Side-chain choices in a minibinder against DNA polymerase III

This site on DNA polymerase III from Bacillales mixes exposed aromatic and aliphatic side chains with many acidic groups and a few basic ones. A binder has to cover the greasy patches without stranding nearby charges away from water or a partner. The candidate here is a helical minibinder of 88 residues. Every structure is predicted, and every verdict on binding comes from a computed assessment of the interface, not from measurement.

The target, possibly one domain of the protein: MFLYHMVIHNNIFENISPQIVLKEGLNYKTSTKWYSKSANLFPDLTERFRPANLPKWIDFEVAFGVDLEVDESPHYRFPVFSDKILVFNRDISSDLFAYIEDMYDGGKGRIIEGLPSKEDLMKNYWASMNTLEDYLNNKPFNNPEVYIFEQVPAKLIDYIE

The starting binder: MRLLRILQNLLGVVKNASNPGTSEAVEDLADAVDAFEAEDSVESTEAVEDAIISAAEAFDAAGNTRVVDILGSVYIIARDHRMRKKSQ

Here is the predicted structure of the unmutated complex.
Amino acid sequence: MFLYHMVIHNNIFENISPQIVLKEGLNYKTSTKWYSKSANLFPDLTERFRPANLPKWIDFEVAFGVDLEVDESPHYRFPVFSDKILVFNRDISSDLFAYIEDMYDGGKGRIIEGLPSKEDLMKNYWASMNTLEDYLNNKPFNNPEVYIFEQVPAKLIDYIE
Amino acid sequence: MRLLRILQNLLGVVKNASNPGTSEAVEDLADAVDAFEAEDSVESTEAVEDAIISAAEAFDAAGNTRVVDILGSVYIIARDHRMRKKSQ
Repeated sequence: MFLYHMVIHNNIFENISPQIVLKEGLNYKTSTKWYSKSANLFPDLTERFRPANLPKWIDFEVAFGVDLEVDESPHYRFPVFSDKILVFNRDISSDLFAYIEDMYDGGKGRIIEGLPSKEDLMKNYWASMNTLEDYLNNKPFNNPEVYIFEQVPAKLIDYIE
Repeated sequence: MRLLRILQNLLGVVKNASNPGTSEAVEDLADAVDAFEAEDSVESTEAVEDAIISAAEAFDAAGNTRVVDILGSVYIIARDHRMRKKSQ
């Protein structure tokens, strides 16, 4: 089974050069900066609701996003080589964007009709956590947000143009 | 979850953070979002993506890296929306 990481080139959102990725590997420093870091836009909220006794390797500061499917080039492709891959429900992290203004206007406990609180959304986001195997077997939700919590070795990476 | 709600909240953030150096890019983004609201299409989503990039350039020049990070996150969501719609 393969995982994918899309390459985005423009004036602002450029990835690190493919030559560097193919020498050093993929990690949080060499990946597309914003591609799957929705949880890191709310770092205090994420840490506040982190379940107790989770392994220390579950750390969004050193994670990067990947996809289960791809329909566009260029991208990186690599096999599943690690069990440090987790899947979260992207619909929940997308709903958290309704509260993004709380980060900038000092809002506290903003109430949005028809939407759970940001605290409940974050609790539900953590509760949506699946291993990759369990996600693929059960498909508990339609929009996976997939993180890898370690570096992909350069020797495993194909750059597909 | 609807891309339109995300875009409307993004507009709130960028309008609140805007200054004379970013105001044109923010107005262009607002216009792109209005067009997307009127018709959710590959073309209107592409226009939103382009307007997000232009806004990110303006806020980067203004030194507001936090707004650039938010714009980058929404850009990826919009691009994913466009690719799904294109494959229909």

Binder helix 1 lies against target Phe97, Glu101 and Tyr104, helix 3 covers target Ile12 and Phe13, and helix 4 spans both regions. Each mutant is built on and compared with the baseline, the best design so far.

Ser87Lys is predicted to be tolerated, leaving the baseline unchanged. Neither serine nor lysine at this end of helix 4 keeps a steady hold on the target, so the added charge has no regular partner in this model.

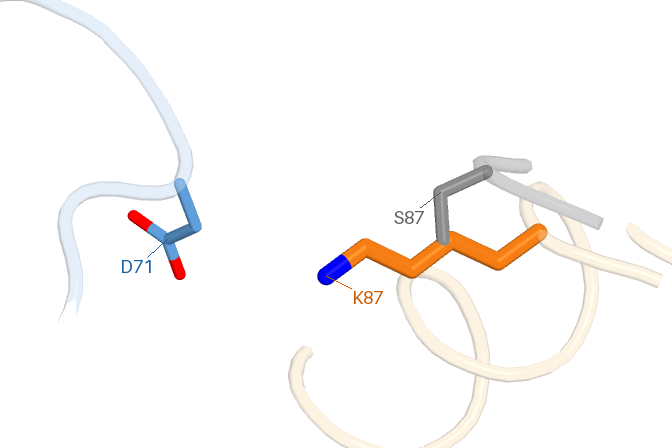
Ser87Lys is shown near target Asp71, with the old side chain gray, the new one orange and the target blue. Each close-up shows one of several predicted models, with close polar atoms joined by dashes; the discussion ignores those that don't recur across predictions.

Val13Lys/Ile77Glu is predicted to be neutral and is not kept. Binder Val13 rests against target Glu101 and Tyr104, whereas lysine forms a salt bridge with Glu101 and comes near the like charge of target Arg110. Binder position 77 trades packing on target Phe97 for a hydrogen bond to Ser94. The polar gains may offset the lost nonpolar contact.

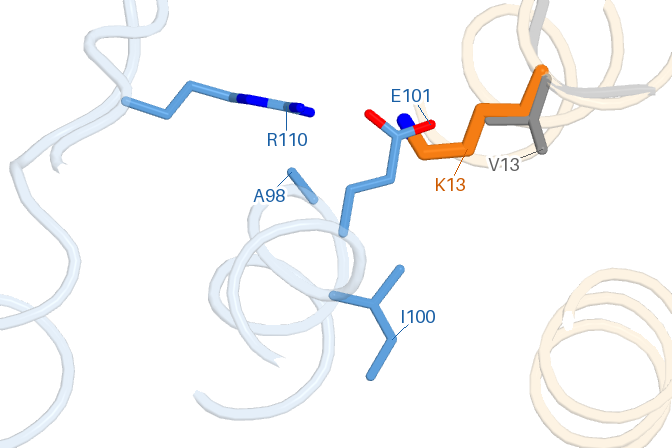
Val13Lys is shown with target Ala98, Ile100, Glu101 and Arg110, the old binder overlaid on the new pose.

Asp69Ser makes little predicted difference, and the baseline stands. Serine loses the aspartate's hydrogen bond to target Trp34 but still lies against that residue, which suggests the bond is dispensable.

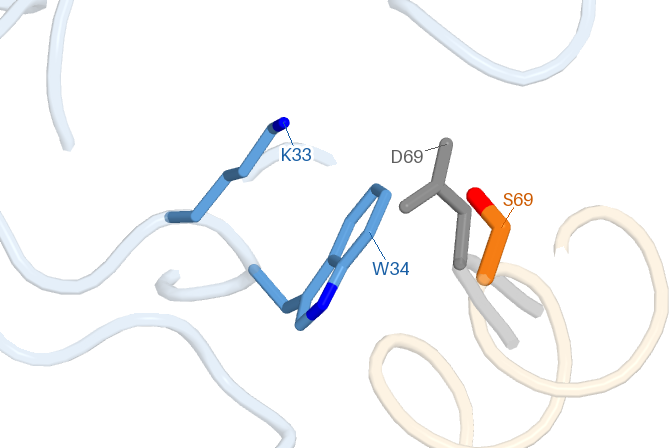
Asp69Ser appears beside target Lys33 and Trp34.

Met1Asn/Ser44Thr is also predicted to be tolerated and is not carried forward. Binder position 1, in a loop, and position 44, in helix 3, have no lasting target contact before or after, consistent with the lack of effect.

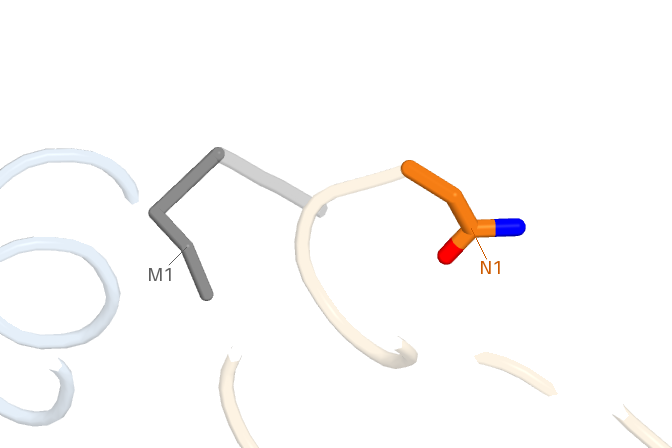
Met1Asn is shown with the old binder overlaid on the new pose and no target residue near enough to draw.

Asn9Ala is predicted to be advantageous and enters the baseline. The asparagine in helix 1 only grazes target Phe97, Ala98, Ile100 and Glu101, while alanine settles against Ala98 and Ile100. A methyl group probably suits this largely nonpolar spot better than an amide, which is costly to remove from water without hydrogen bonds in return.

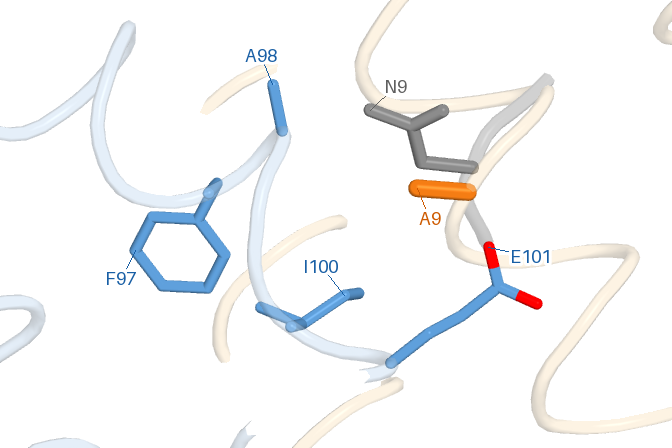
Asn9Ala faces target Phe97, Ala98, Ile100 and Glu101.

Ala9Gln/Leu10Tyr is predicted to be damaging and is dropped. Glutamine loses the alanine's packing. Tyrosine, replacing a leucine that hardly reaches the target, meets target Ile100 and Glu101 and hydrogen bonds to Asp105. However, the pose shifts, and binder Arg2 loses its salt bridge to target Asp91. The extra bulk may displace helix 1, though neither mutation can be blamed separately.

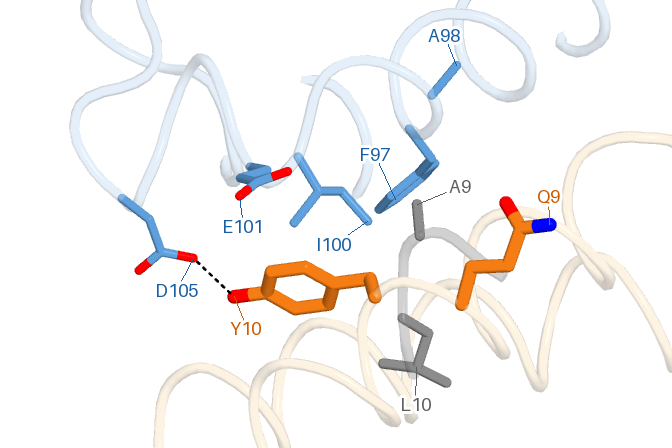
Ala9Gln/Leu10Tyr is drawn with target Phe97, Ala98, Ile100, Glu101 and Asp105.

For Arg2Val/Glu57Asp the predicted effect is damaging, so the baseline stays. Binder Arg2 forms salt bridges with target Asp91 and Asp95, while valine merely brushes Asp95. In helix 3, the shorter Asp57 stays against target Ile12 but loses the hydrogen bond to Asn11. The lost charge pairing is a plausible cause, although both mutations may contribute.

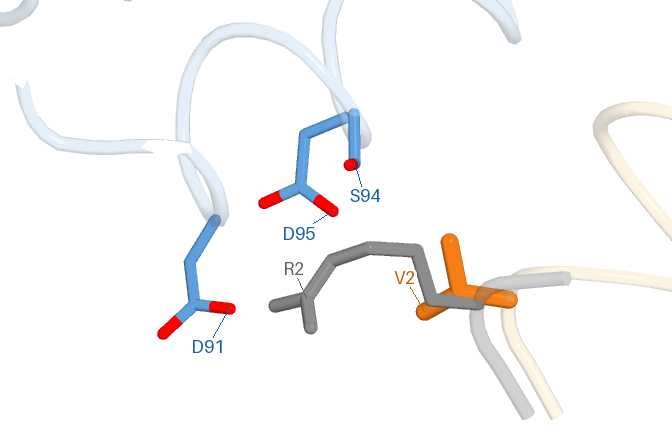
Arg2Val is shown with target Asp91, Ser94 and Asp95.

Asn16Lys/Ser87Lys is predicted to be advantageous, and both mutations are carried forward. Binder Asn16 only skims target Tyr104, but lysine reaches target Glu101 and Asp105 to form salt bridges, despite Arg110 nearby. Binder Lys87 now pairs with target Glu69. Ser87Lys alone is neutral on the starting design, which points toward position 16, but its new salt bridge leaves room for a shared effect.

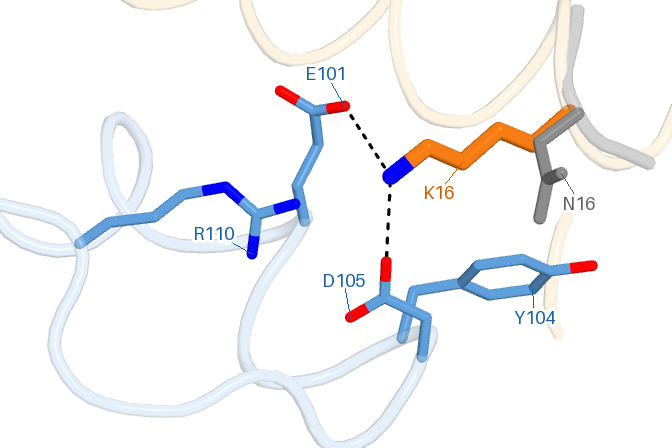
Asn16Lys appears among target Glu101, Tyr104, Asp105 and Arg110.

Val74Leu/Arg79Asn is predicted to be severely damaging and is discarded. In helix 4, leucine loses the valine's contact with target Phe97, while position 79 touches target Met6 with either side chain. New polar contacts farther along the helix do not rescue the mutant. Leucine may fit poorly, or asparagine may weaken the helix, but the contacts alone do not explain so large a loss.

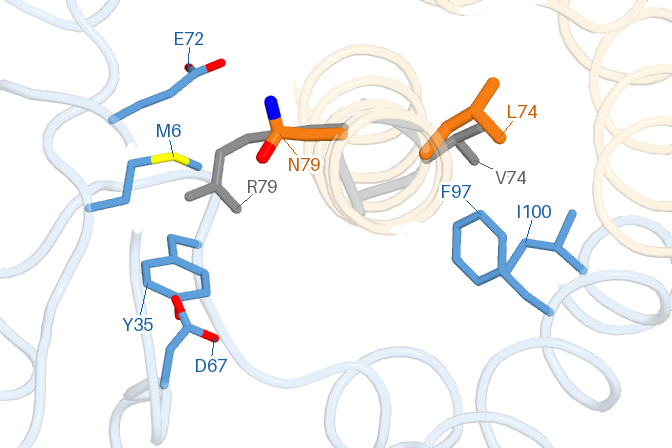
Val74Leu/Arg79Asn is drawn with target Met6, Tyr35, Asp67, Glu72, Phe97 and Ile100.

Met1Asn/Asp80Arg comes out as advantageous in the prediction and becomes the baseline. Position 1 still has no steady contact. Binder Asp80 scarcely meets target Arg90, whereas arginine lies against target Tyr35 and Arg90, hydrogen bonds to Tyr35 and forms a salt bridge with Asp67. These gains appear to outweigh the like charge of Arg90. Since Met1Asn is neutral in its earlier pairing, Arg80 is the likelier source, though it is not tested alone.

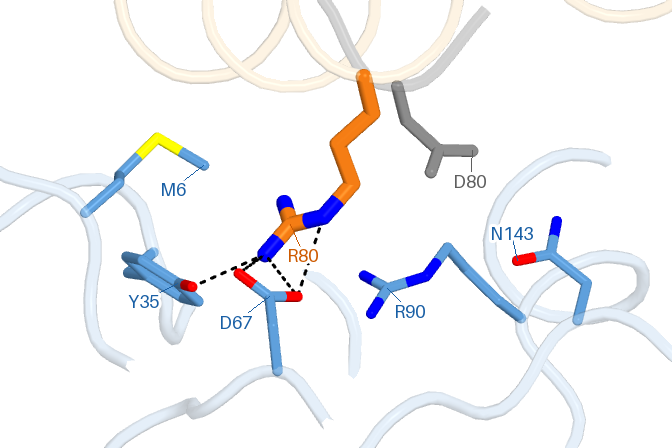
Asp80Arg is shown with target Met6, Tyr35, Asp67, Arg90 and Asn143.

Ile6Glu/Ile53Val is predicted to be tolerated, without replacing the baseline. Glutamate preserves the isoleucine's packing against target Ser94 and Phe97, adding a hydrogen bond to Ser94 and a salt bridge to Lys37. Valine still covers target Asn10 and Phe13. The cost of partly burying a carboxylate may cancel the new bonds.

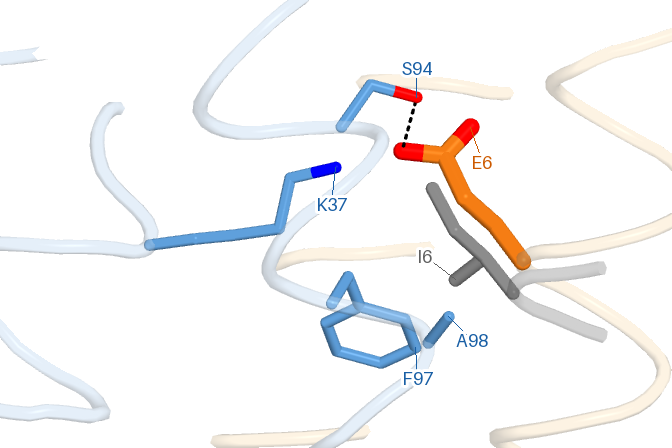
Ile6Glu appears with target Lys37, Ser94, Phe97 and Ala98.

Lys86Glu leaves predicted binding about the same and is not adopted. Reversing the charge removes a salt bridge to target Glu72. That pair, near the end of helix 4, apparently contributes little, as is common for salt bridges open to water.

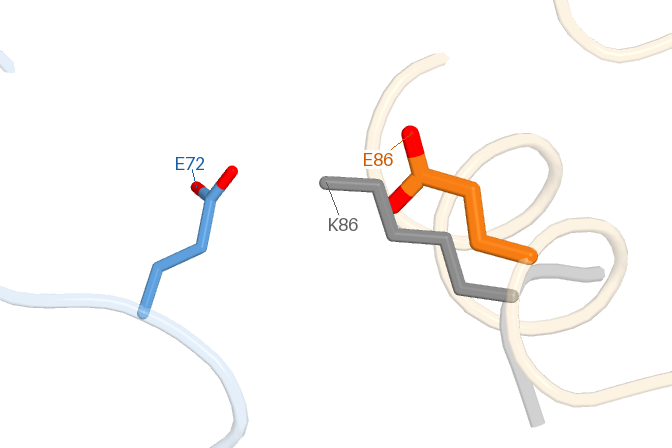
Lys86Glu is shown beside target Glu72.

The prediction for Arg79Lys/Met83Arg is neutral, and the baseline holds. Binder position 79 keeps its packing on target Met6 and Ile8 but loses a salt bridge to Glu72. Position 83 stays against target Asp71 and Glu72, now also touching Met6 and pairing with the charge of Asp71. One ion pair may simply replace another.

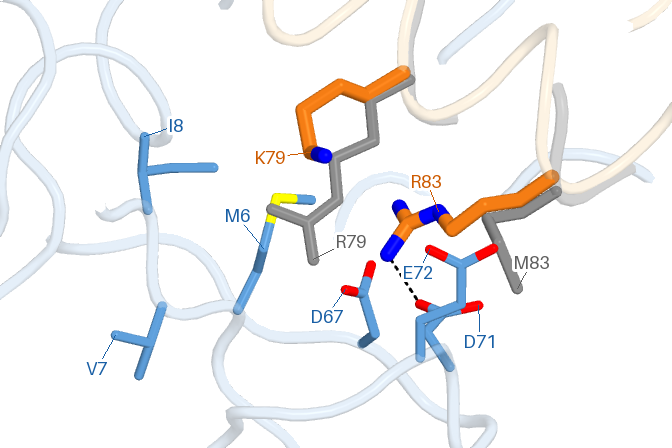
Arg79Lys/Met83Arg is drawn with target Met6, Val7, Ile8, Asp67, Asp71 and Glu72.

Glu24Lys/Ala56Gly is predicted to be tolerated but is not retained. Position 24 in helix 2 has no steady target contact in either form. Glycine gives up most of the alanine's contact with target Ile12 and Phe13, but binder Val68 and Leu71 pick up packing on those residues, perhaps compensating.

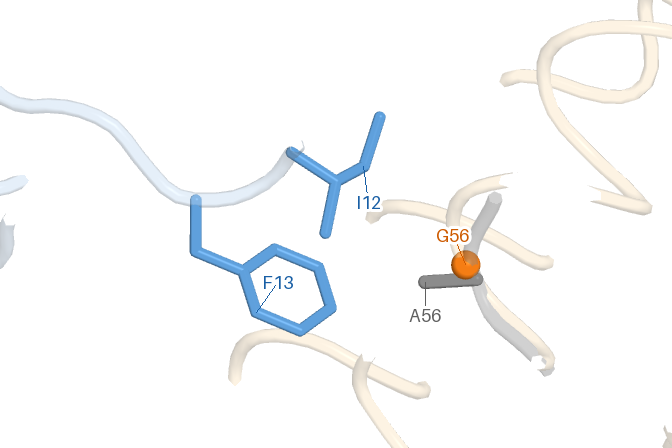
Ala56Gly faces target Ile12 and Phe13.

With Glu57His/Ile76Trp, predicted binding is essentially unchanged, and the baseline remains. Histidine touches target Asn11 and Ile12 without the glutamate's hydrogen bond. Tryptophan keeps the isoleucine's contacts with target Ile8 and Trp34, leaves Met6, reaches Thr32 and Tyr35, and hydrogen bonds to the Lys33 backbone. Meanwhile binder Ile52 and Ile53 come off target Phe13, so gains in one place seem to be paid for in another.

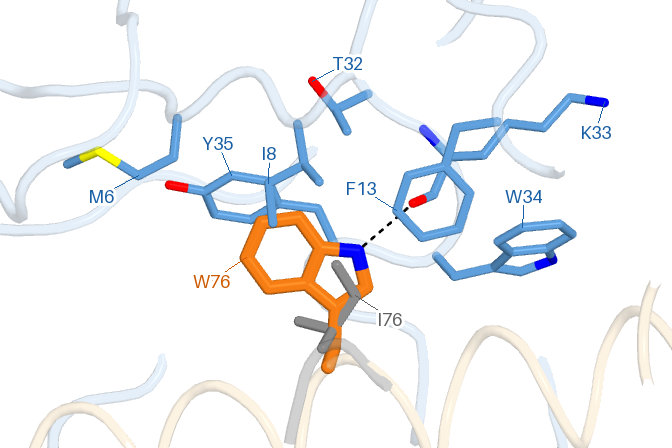
Ile76Trp is shown with target Met6, Ile8, Phe13, Thr32, Lys33, Trp34 and Tyr35.

Arg2Asn/Val13Lys is predicted to be strongly damaging and is set aside. Asparagine loses the arginine's salt bridges to target Asp91 and Asp95. Lysine gives up the valine's packing on target Ile100, Glu101 and Tyr104, and lacks the salt bridge it makes in the tolerated Val13Lys/Ile77Glu mutant. Loosening helix 1 at two points at once may explain the size of the loss.

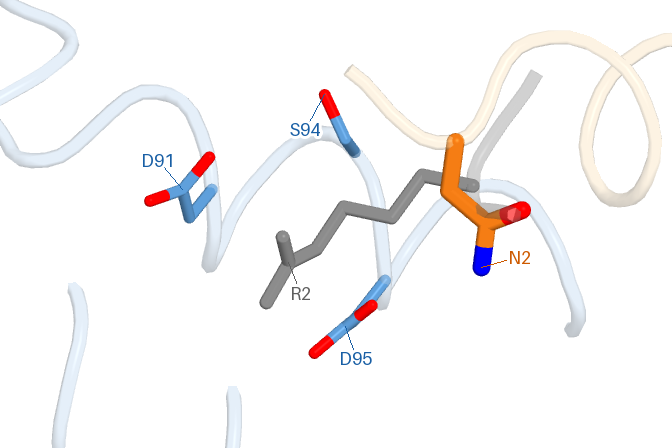
Arg2Asn appears with target Asp91, Ser94 and Asp95.

Gly72Ala/Arg79Leu is predicted to be tolerated and leaves the baseline in place. Alanine turns the glycine's marginal contact with target Phe13 and Trp34 into packing. Leucine holds on to target Met6 but loses Ile8 and the salt bridge to target Glu72. These changes may balance, and binder position 79 evidently need not be charged in this setting.

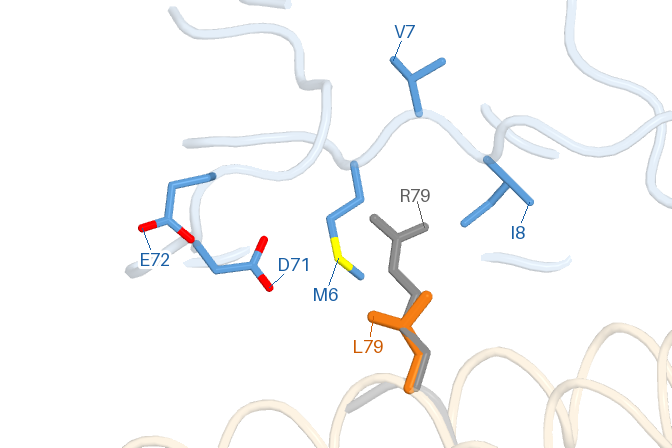
Arg79Leu is drawn with target Met6, Val7, Ile8, Asp71 and Glu72.

The best design overall is Met1Asn/Asn9Ala/Asn16Lys/Asp80Arg/Ser87Lys. Its predicted binding is far better than that of the start, and its interface is modelled with confidence.

Its sequence: NRLLRILQALLGVVKKASNPGTSEAVEDLADAVDAFEAEDSVESTEAVEDAIISAAEAFDAAGNTRVVDILGSVYIIARRHRMRKKKQ

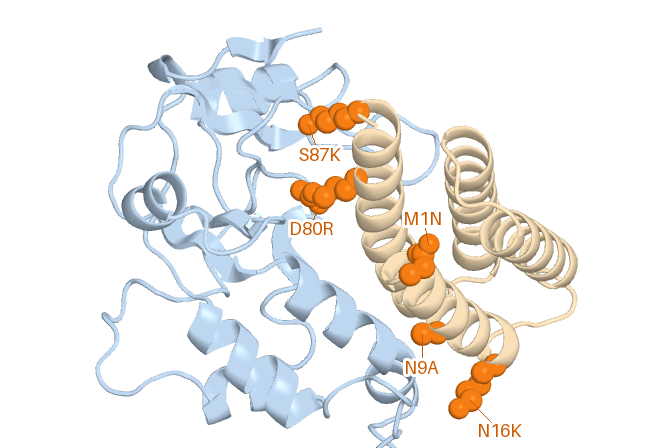
The final complex is shown with the target pale blue, the binder pale orange and the side chains that differ from the start as orange spheres.

The predictions favor a nonpolar center bordered by long, positively charged side chains. On helix 1, they favor a small residue, Ala9, against target Ala98 and Ile100, flanked by binder Arg2 for target Asp91 and Asp95 and binder Lys16 for target Asp105. On helix 4, they favor Arg80 reaching target Tyr35 and Asp67. Nonpolar cover comes from binder Ile6 and Ile77 on target Phe97, binder Val13 and Ile70 on target Tyr104, binder Ile53, Ala56 and Tyr75 on target Phe13, and binder Ile76 on target Ile8 and Trp34. Several of these positions accept substitutes when other contacts form, and the charges at binder positions 69, 79 and 86 look negotiable.

The changes to avoid, each seen only in a double mutant, are removing Arg2, adding bulk at positions 9 and 10, and combining Leu74 with Asn79. An added salt bridge or larger side chain often brings no predicted benefit when existing contacts are given up alongside it.